# Swaps in a minibinder against a UspA-family universal stress protein

The starting design was an 82-residue minibinder that laid two helices against a nucleotide-binding universal stress protein of the UspA family, from Bacillales. All structures and outcomes described here are predictions, with no experimental measurements behind them.

Target sequence: MGKHILVPIDGSKHALHALEEAAEMAKAFGEKVILLNVQYDFDTFNTRRFFSREQVEEYRKEMSEEALASAIEELRGYGVEFDVKVRVGSPKKEILSEAKEQNVRCIAMGSRGMGAVRGTVLGSVSHGVLYESPCPVMVIPECK

Starting binder sequence: HSPPVKIKYEFLGLYSIRIEMENSEGETKTFYVSGDDGQRFFEDIINVVGTYLSENVDLNEEGAKIGLDFLKEVSRELRKRQ

Modelled complex:
């Protein structure tokens, strides 16, 4: 039974490098890629005091589309089967939950995200996922 | 055609931000938000900005757009800092 490769996407270039490696693995194993974008929860009790449901939904749609656009375009060109998923919550928690729920082969991610602190080896999300993951994690080093 | 509120900000750390908001009369108010969790930090920013806008701008289409545009910018910056 085929498994999937989970690729968290935050819009950074080195998340796209993780995508390339994941797509190659998925092709080699005859499996799918799951693109996952995690959005902070914008639809809270206090947010609804100030903004309509429609405004909150449009915000979330715009932010997820913005983060995922390049990855989707690349996967279409690569010719691997993929699903796109958006979750709401903290990145680490939602990545780990999705990996468990989908029983993925591995999580493929960059060593750092878009705003990683200079001089660190791993970003906070990558580090947290590595530490707590229920499955193998493939960490792709940052590209210049 | 100045906007009814101008918003400036500066991240002071991973989950630490200074927000300065100026009304149409040029009066400024500065807020500091800090936390140890990205979701809570984002929620606290929403509350500070939303409260200010509700007190200083009619939260009609223009006021809501100002708030949402700022929140989009902060969200992008938060993801960069992860």

On the binder's first helix, Phe42 and Ile46 rested against the target's own Phe42, and Ser54 met target Phe50, as did Leu59 in the following loop. On its second helix, Leu68 and Leu71 covered target Phe42 and Phe51, while Lys72 and Arg76 formed salt bridges with target Glu62 and Glu66, respectively. Binder Ser75 hydrogen-bonded to target Tyr59, and the terminal Gln82 to target Tyr40.

Each mutant was made from, and compared with, the incumbent, meaning the best design up to that point. Its swaps were carried forward only if it ranked higher.

## A64Q+S75I+Q82W

The A64Q+S75I+Q82W mutant ranked about level with the starting design, which remained the incumbent. Binder Gln64 added a hydrogen bond to the backbone of target Phe50, while Ile75 exchanged the bond to target Tyr59 for packing against target Tyr40 and Met63. Binder Trp82 gave up the glutamine's hydrogen bonds and lay against target Asp10, Pro91, Ile95 and Val125. New packing may have offset the lost polar contacts.

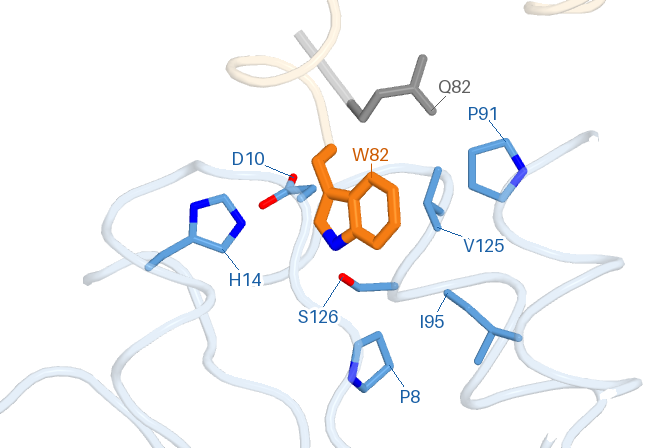
Q82W near target Asp10, Pro91, Ile95 and Val125, with the old side chain in gray, the new one in orange and target residues in blue. The close-ups each come from a single predicted structure, whose polar contacts are dashed; some don't hold up in repeat predictions, and the text doesn't count them.

## I46N

I46N was predicted to bind worse. Binder Ile46 had touched target Phe42 and Thr47, whereas the asparagine hydrogen-bonded to that threonine and lost the aromatic ring. A small polar amide was probably a poor substitute for hydrocarbon beside a phenylalanine, even with a hydrogen bond in return.

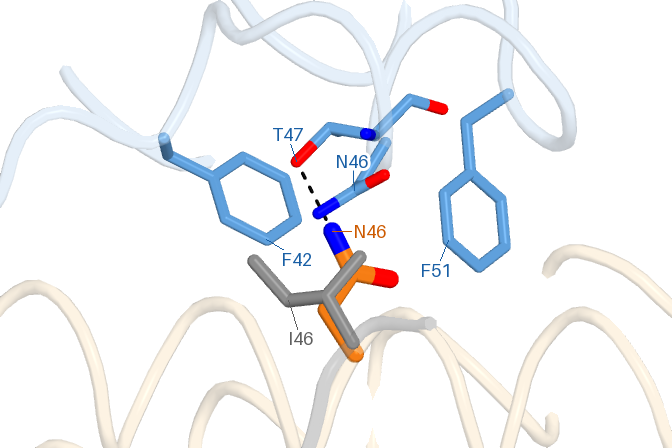
I46N with target Phe42, Asn46, Thr47 and Phe51.

## F42K+L68E+K80S

With F42K+L68E+K80S, the design ranked far lower, and could not be placed reliably on the target. Binder Phe42 and Leu68 had both leaned on target Phe42, the leucine also reaching target Phe51 and Gln55, while binder Lys80 had only grazed target Met114. Burying charges against aromatic rings costs them their contact with water, which is a plausible cause, though the effects of the swaps could not be separated.

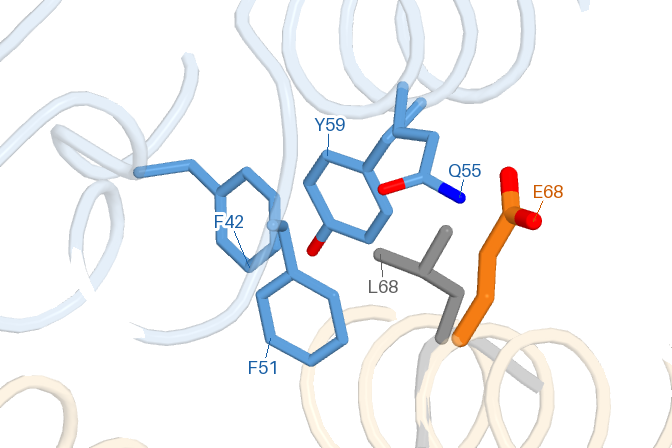
L68E, with the mutant laid onto the earlier design's pose, beside target Phe42, Phe51, Gln55 and Tyr59.

## R76I

The single swap R76I ranked lower. Binder Arg76 had lain along target Met63 and paired with target Glu66, but the shorter, neutral isoleucine scarcely reached that glutamate. Binder Ile46 also lost target Phe42, while binder Asp69 gained a hydrogen bond to target Tyr59. The result suggested that this acidic stretch of target helix favored a long, positive side chain.

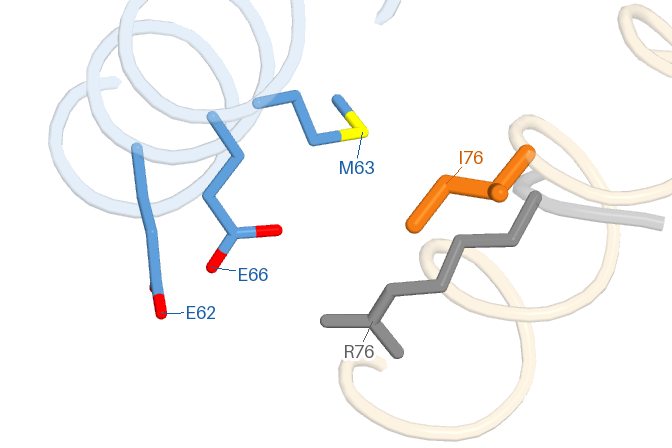
R76I opposite target Glu62, Met63 and Glu66.

## G50A

Predicted binding was worse for G50A. In the binder's first helix, Gly50 had only brushed target Phe50, and the added methyl group made fuller contact with it. Polar contacts appeared elsewhere, but binder Ala64 lost target Phe51. The methyl may have disturbed a close fit, although the contacts did not clearly explain the drop.

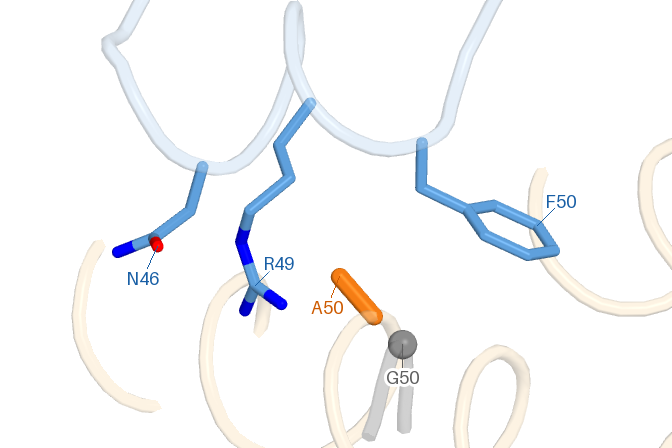
G50A beside target Asn46, Arg49 and Phe50.

## Q39K+L59V+K72Y

Q39K+L59V+K72Y ranked below the incumbent. The pose shifted, with binder Lys39 losing the glutamine's hydrogen bond to the backbone of target Asp41, and binder Val59 no longer holding target Phe50. Binder Tyr72 sat against target Phe42, Tyr59 and Met63, but could not reproduce the lysine's salt bridge to target Glu62. No single swap could be blamed.

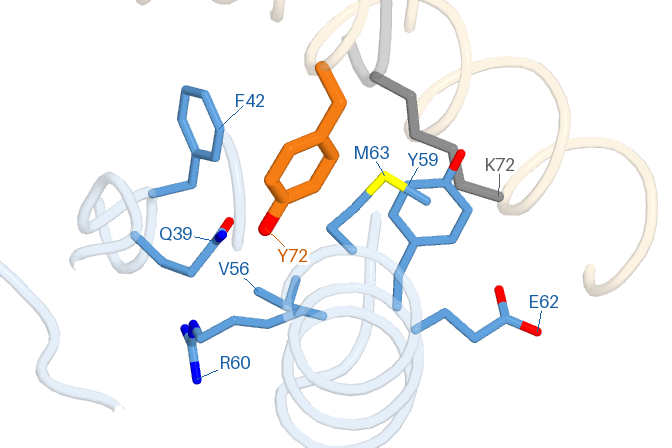
K72Y among target residues including Phe42, Tyr59, Glu62 and Met63.

## G38W+R76H+R79S

The G38W+R76H+R79S mutant was predicted to bind far worse, and gave no trustworthy arrangement of the complex. Binder Gly38 had been just within reach of target Tyr40, and binder Arg79 had made only glancing contacts near target Asp10 and Met63. Losing the salt bridge between binder Arg76 and target Glu66 probably contributed, and a tryptophan may not have fitted where a glycine had been. Both explanations remained guesses.

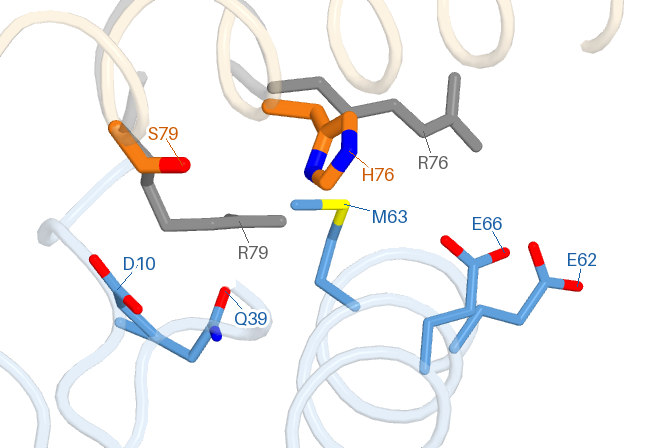
R79S and R76H with target Asp10, Gln39, Glu62, Met63 and Glu66.

## R76P+R79K+Q82Y

Combining R76P+R79K+Q82Y lowered the ranking. Binder Lys79 met target Asp10, and binder Tyr82 traded the glutamine's hydrogen bonds for packing against target Asp10, Pro91 and Val125. Binder Pro76 kept none of the arginine's contacts. Proline also lacks the backbone NH that a helix uses, so strain in the second helix may have added to the cost of the missing salt bridge.

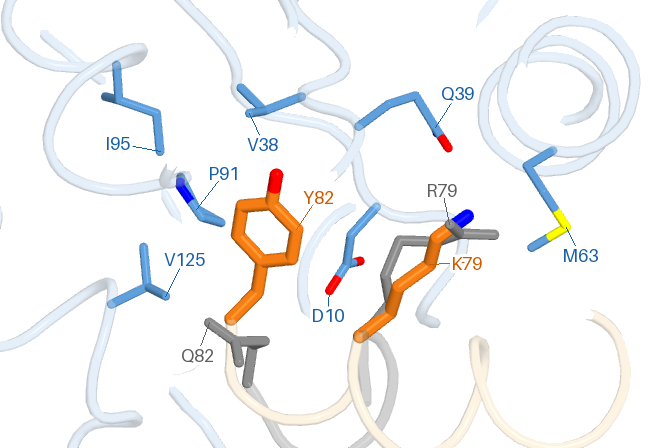
Q82Y and R79K, with the old binder laid onto the new pose, near target Asp10, Pro91 and Val125.

## L68F

L68F ranked lower than the incumbent. The larger binder side chain kept target Phe51 and Gln55 and reached target Val56 and Tyr59, but neither it nor binder Leu71 touched target Phe42 any longer. Being hydrophobic was apparently not enough here, and leucine's branched shape may have fitted better than a flat ring.

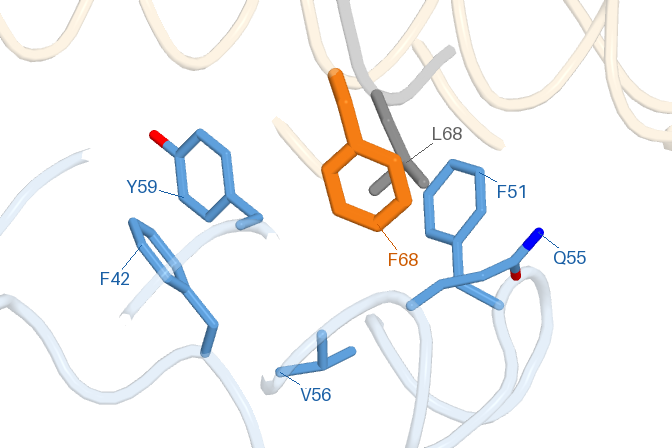
L68F with target Phe42, Phe51, Gln55, Val56 and Tyr59.

## L59P

L59P was predicted to bind better and became the incumbent. In the loop between the binder's helices, Leu59 had touched target Phe50, whereas the proline had no consistent partner. Binder Arg76 gained a salt bridge to target Glu62 and binder Arg79 reached target Gly11, although binder Leu68 and Leu71 came away from target Phe42. These mixed changes did not explain the gain. Proline restricts the backbone, so it may have acted through the shape of the loop.

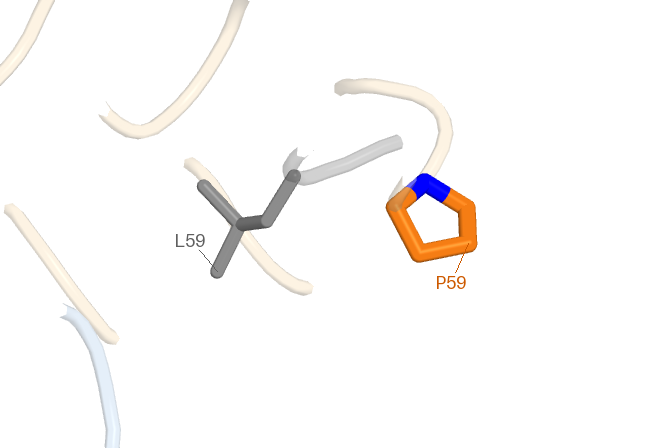
L59P, with the old binder laid onto the new pose and no target residue near enough to draw.

## L71E+R76Y+Q82I

Added to the L59P design, L71E+R76Y+Q82I ranked far lower, leaving the binder's placement uncertain. In the incumbent, binder Leu71 had rested on target Phe51 and Tyr59, Arg76 had paired with target Glu62 and Glu66, and Gln82 had hardly engaged the target. The mutant put an acid in an aromatic patch and removed a base from an acidic one, and either could have driven the fall.

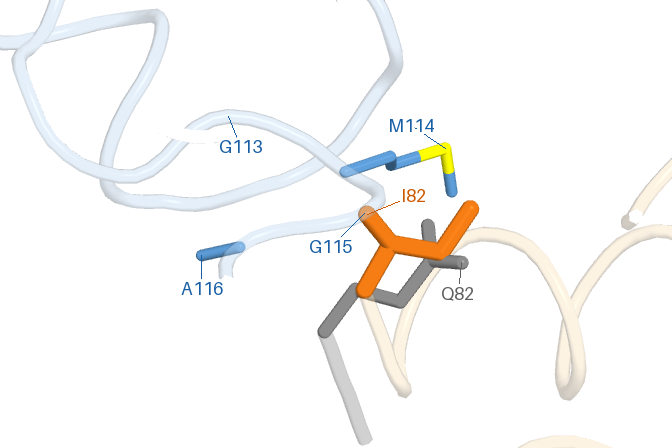
Q82I, with the mutant laid onto the earlier design's pose, near target Gly113, Met114, Gly115 and Ala116.

## Q39E+S54V+S75E

Q39E+S54V+S75E ranked higher, and all three swaps joined L59P in the incumbent. The pose shifted, taking binder residue 39 from target Tyr40 and Asp41 to target Pro91 and Val125, although its new charge lay close to the like charge of target Asp10. The two serines had made little contact. In their place, binder Val54 packed against target Asn46 and Arg49, and binder Glu75 hydrogen-bonded to target Tyr59 while lying along target Met63.

Elsewhere, binder Thr51 bonded to target Asn46 and binder Leu53 met target Phe50, while binder Phe42 left target Phe42. The gain may have come from this reseating as a whole, and could not be assigned to one swap.

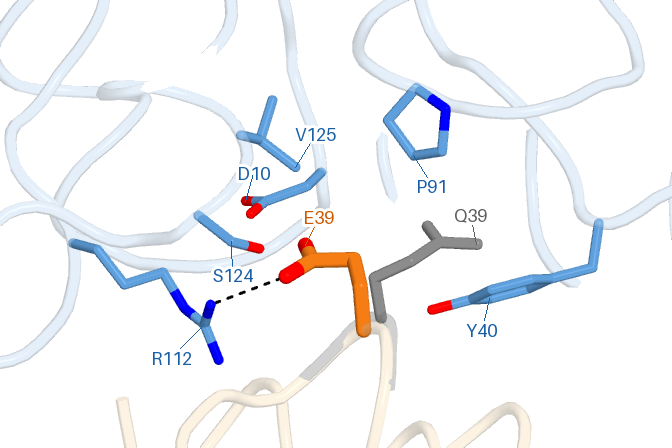
Q39E, with the old binder laid onto the new pose, near target Asp10, Tyr40, Pro91 and Val125.

## E39L+I46F+A64I

Against the new incumbent, E39L+I46F+A64I was predicted to bind worse. Binder Leu39 removed the charge near target Asp10 and moved to target Met114 and Gly115. Binder Phe46 left target Tyr40 and reached target Thr47 and Phe51, while binder Ile64 added target Gln55. However, binder Leu68 lost target Gln55 and Tyr59, and binder Leu71 lost target Phe42. The extra bulk may have displaced packing that already suited the surface.

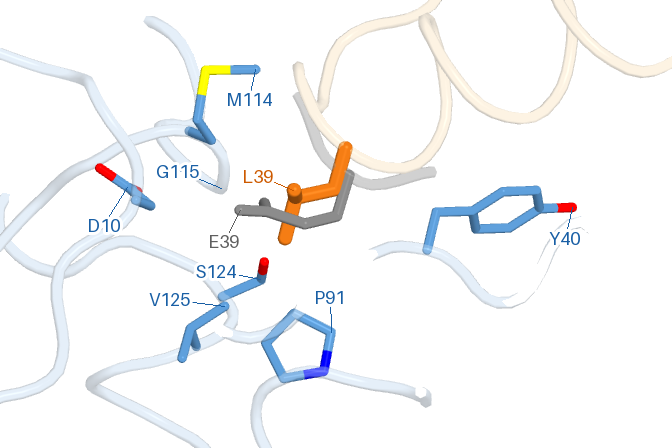
E39L with target Asp10, Pro91, Met114, Gly115 and Val125.

## K65Q

K65Q left the ranking essentially unchanged and was not kept. Binder Lys65 had only skimmed target Gln55, and the glutamine formed a hydrogen bond with it. Such a bond may be worth little more than the bonds to water that it replaces.

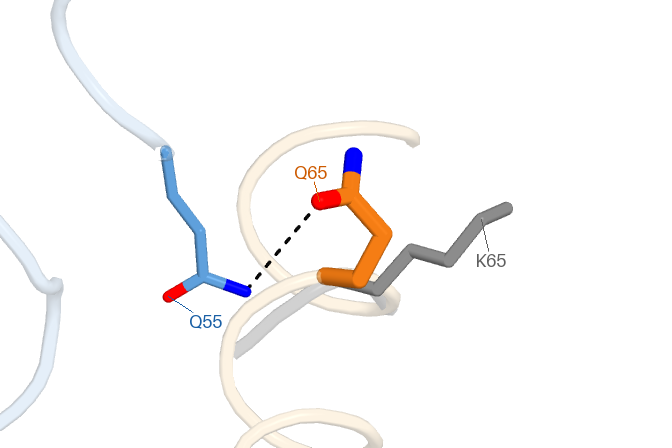
K65Q beside target Gln55.

## K72R

The K72R mutant was predicted to bind about as well as the incumbent, so the lysine stayed. Binder Arg72 preserved the salt bridge to target Glu62 and the packing against target Tyr59 and Met63. Either long, basic side chain seemed able to fill this role.

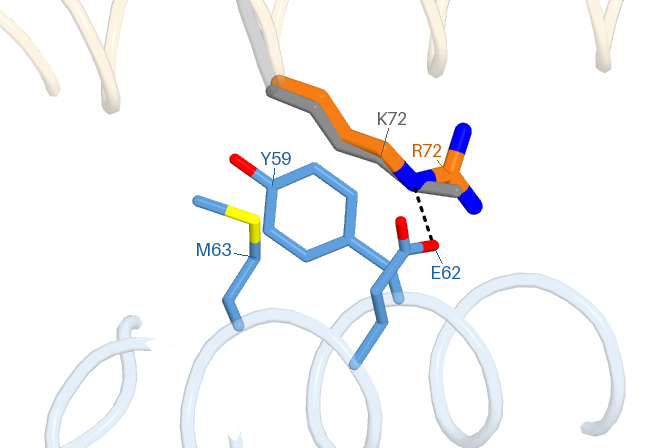
K72R with target Tyr59, Glu62 and Met63.

## E75R

The charge reversal E75R ranked lower. Binder Arg75 kept target Met63 and reached target Met114, but lost the hydrogen bond to target Tyr59. Its binder neighbors also let go, Leu71 of target Tyr59, Arg76 of target Met63, and Arg79 of the backbone of target Asp10. Since the earlier mutant containing S75I had lost the tyrosine bond without a net penalty, the trouble may have lain partly in another bulky positive group on an already basic stretch of helix.

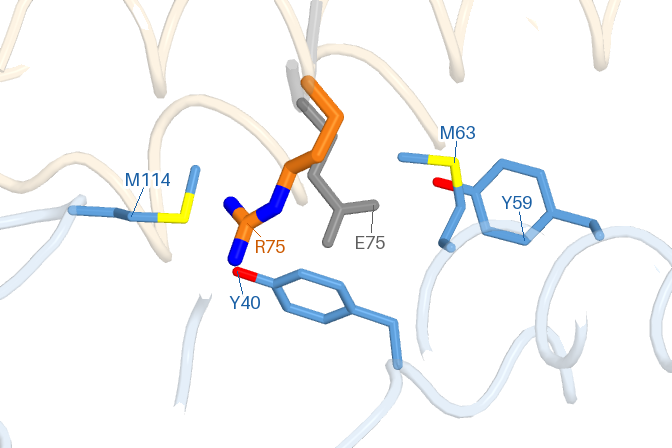
E75R with target Tyr40, Tyr59, Met63 and Met114.

## The final design and what the target favored

The best design carried Q39E+S54V+L59P+S75E. It ranked far higher than the start, and its interface was predicted with confidence.

Final binder sequence: HSPPVKIKYEFLGLYSIRIEMENSEGETKTFYVSGDDGERFFEDIINVVGTYLVENVDPNEEGAKIGLDFLKEVERELRKRQ

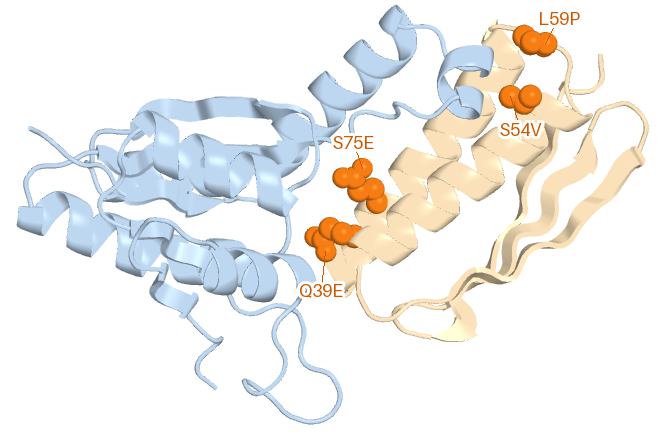
The whole final complex, with the target in pale blue, the binder in pale orange and side chains that differ from the start as orange spheres.

The predictions favored a hydrophobic center of moderately sized side chains. Binder Ile46, Leu53, Ala64, Leu68 and Leu71, together with Phe42, covered the aromatic surface formed by target Tyr40, Phe42, Phe50, Phe51 and Tyr59. Beside it, they favored lysine or arginine at binder position 72 and arginine at 76, facing target Glu62 and Glu66. Proline suited binder loop position 59 and touched target Phe50 in the final pose. Binder Glu39, Val54 and Glu75 were favored as a set, with Glu75 accepting a hydrogen bond from target Tyr59.

The predictions went against mutants that put polar or charged groups into the hydrophobic center, placed phenylalanine at binder position 68, enlarged binder Gly50, replaced binder Arg76 or put arginine at binder position 75. New contacts alone were a poor guide, since several mutants gained them and still ranked lower.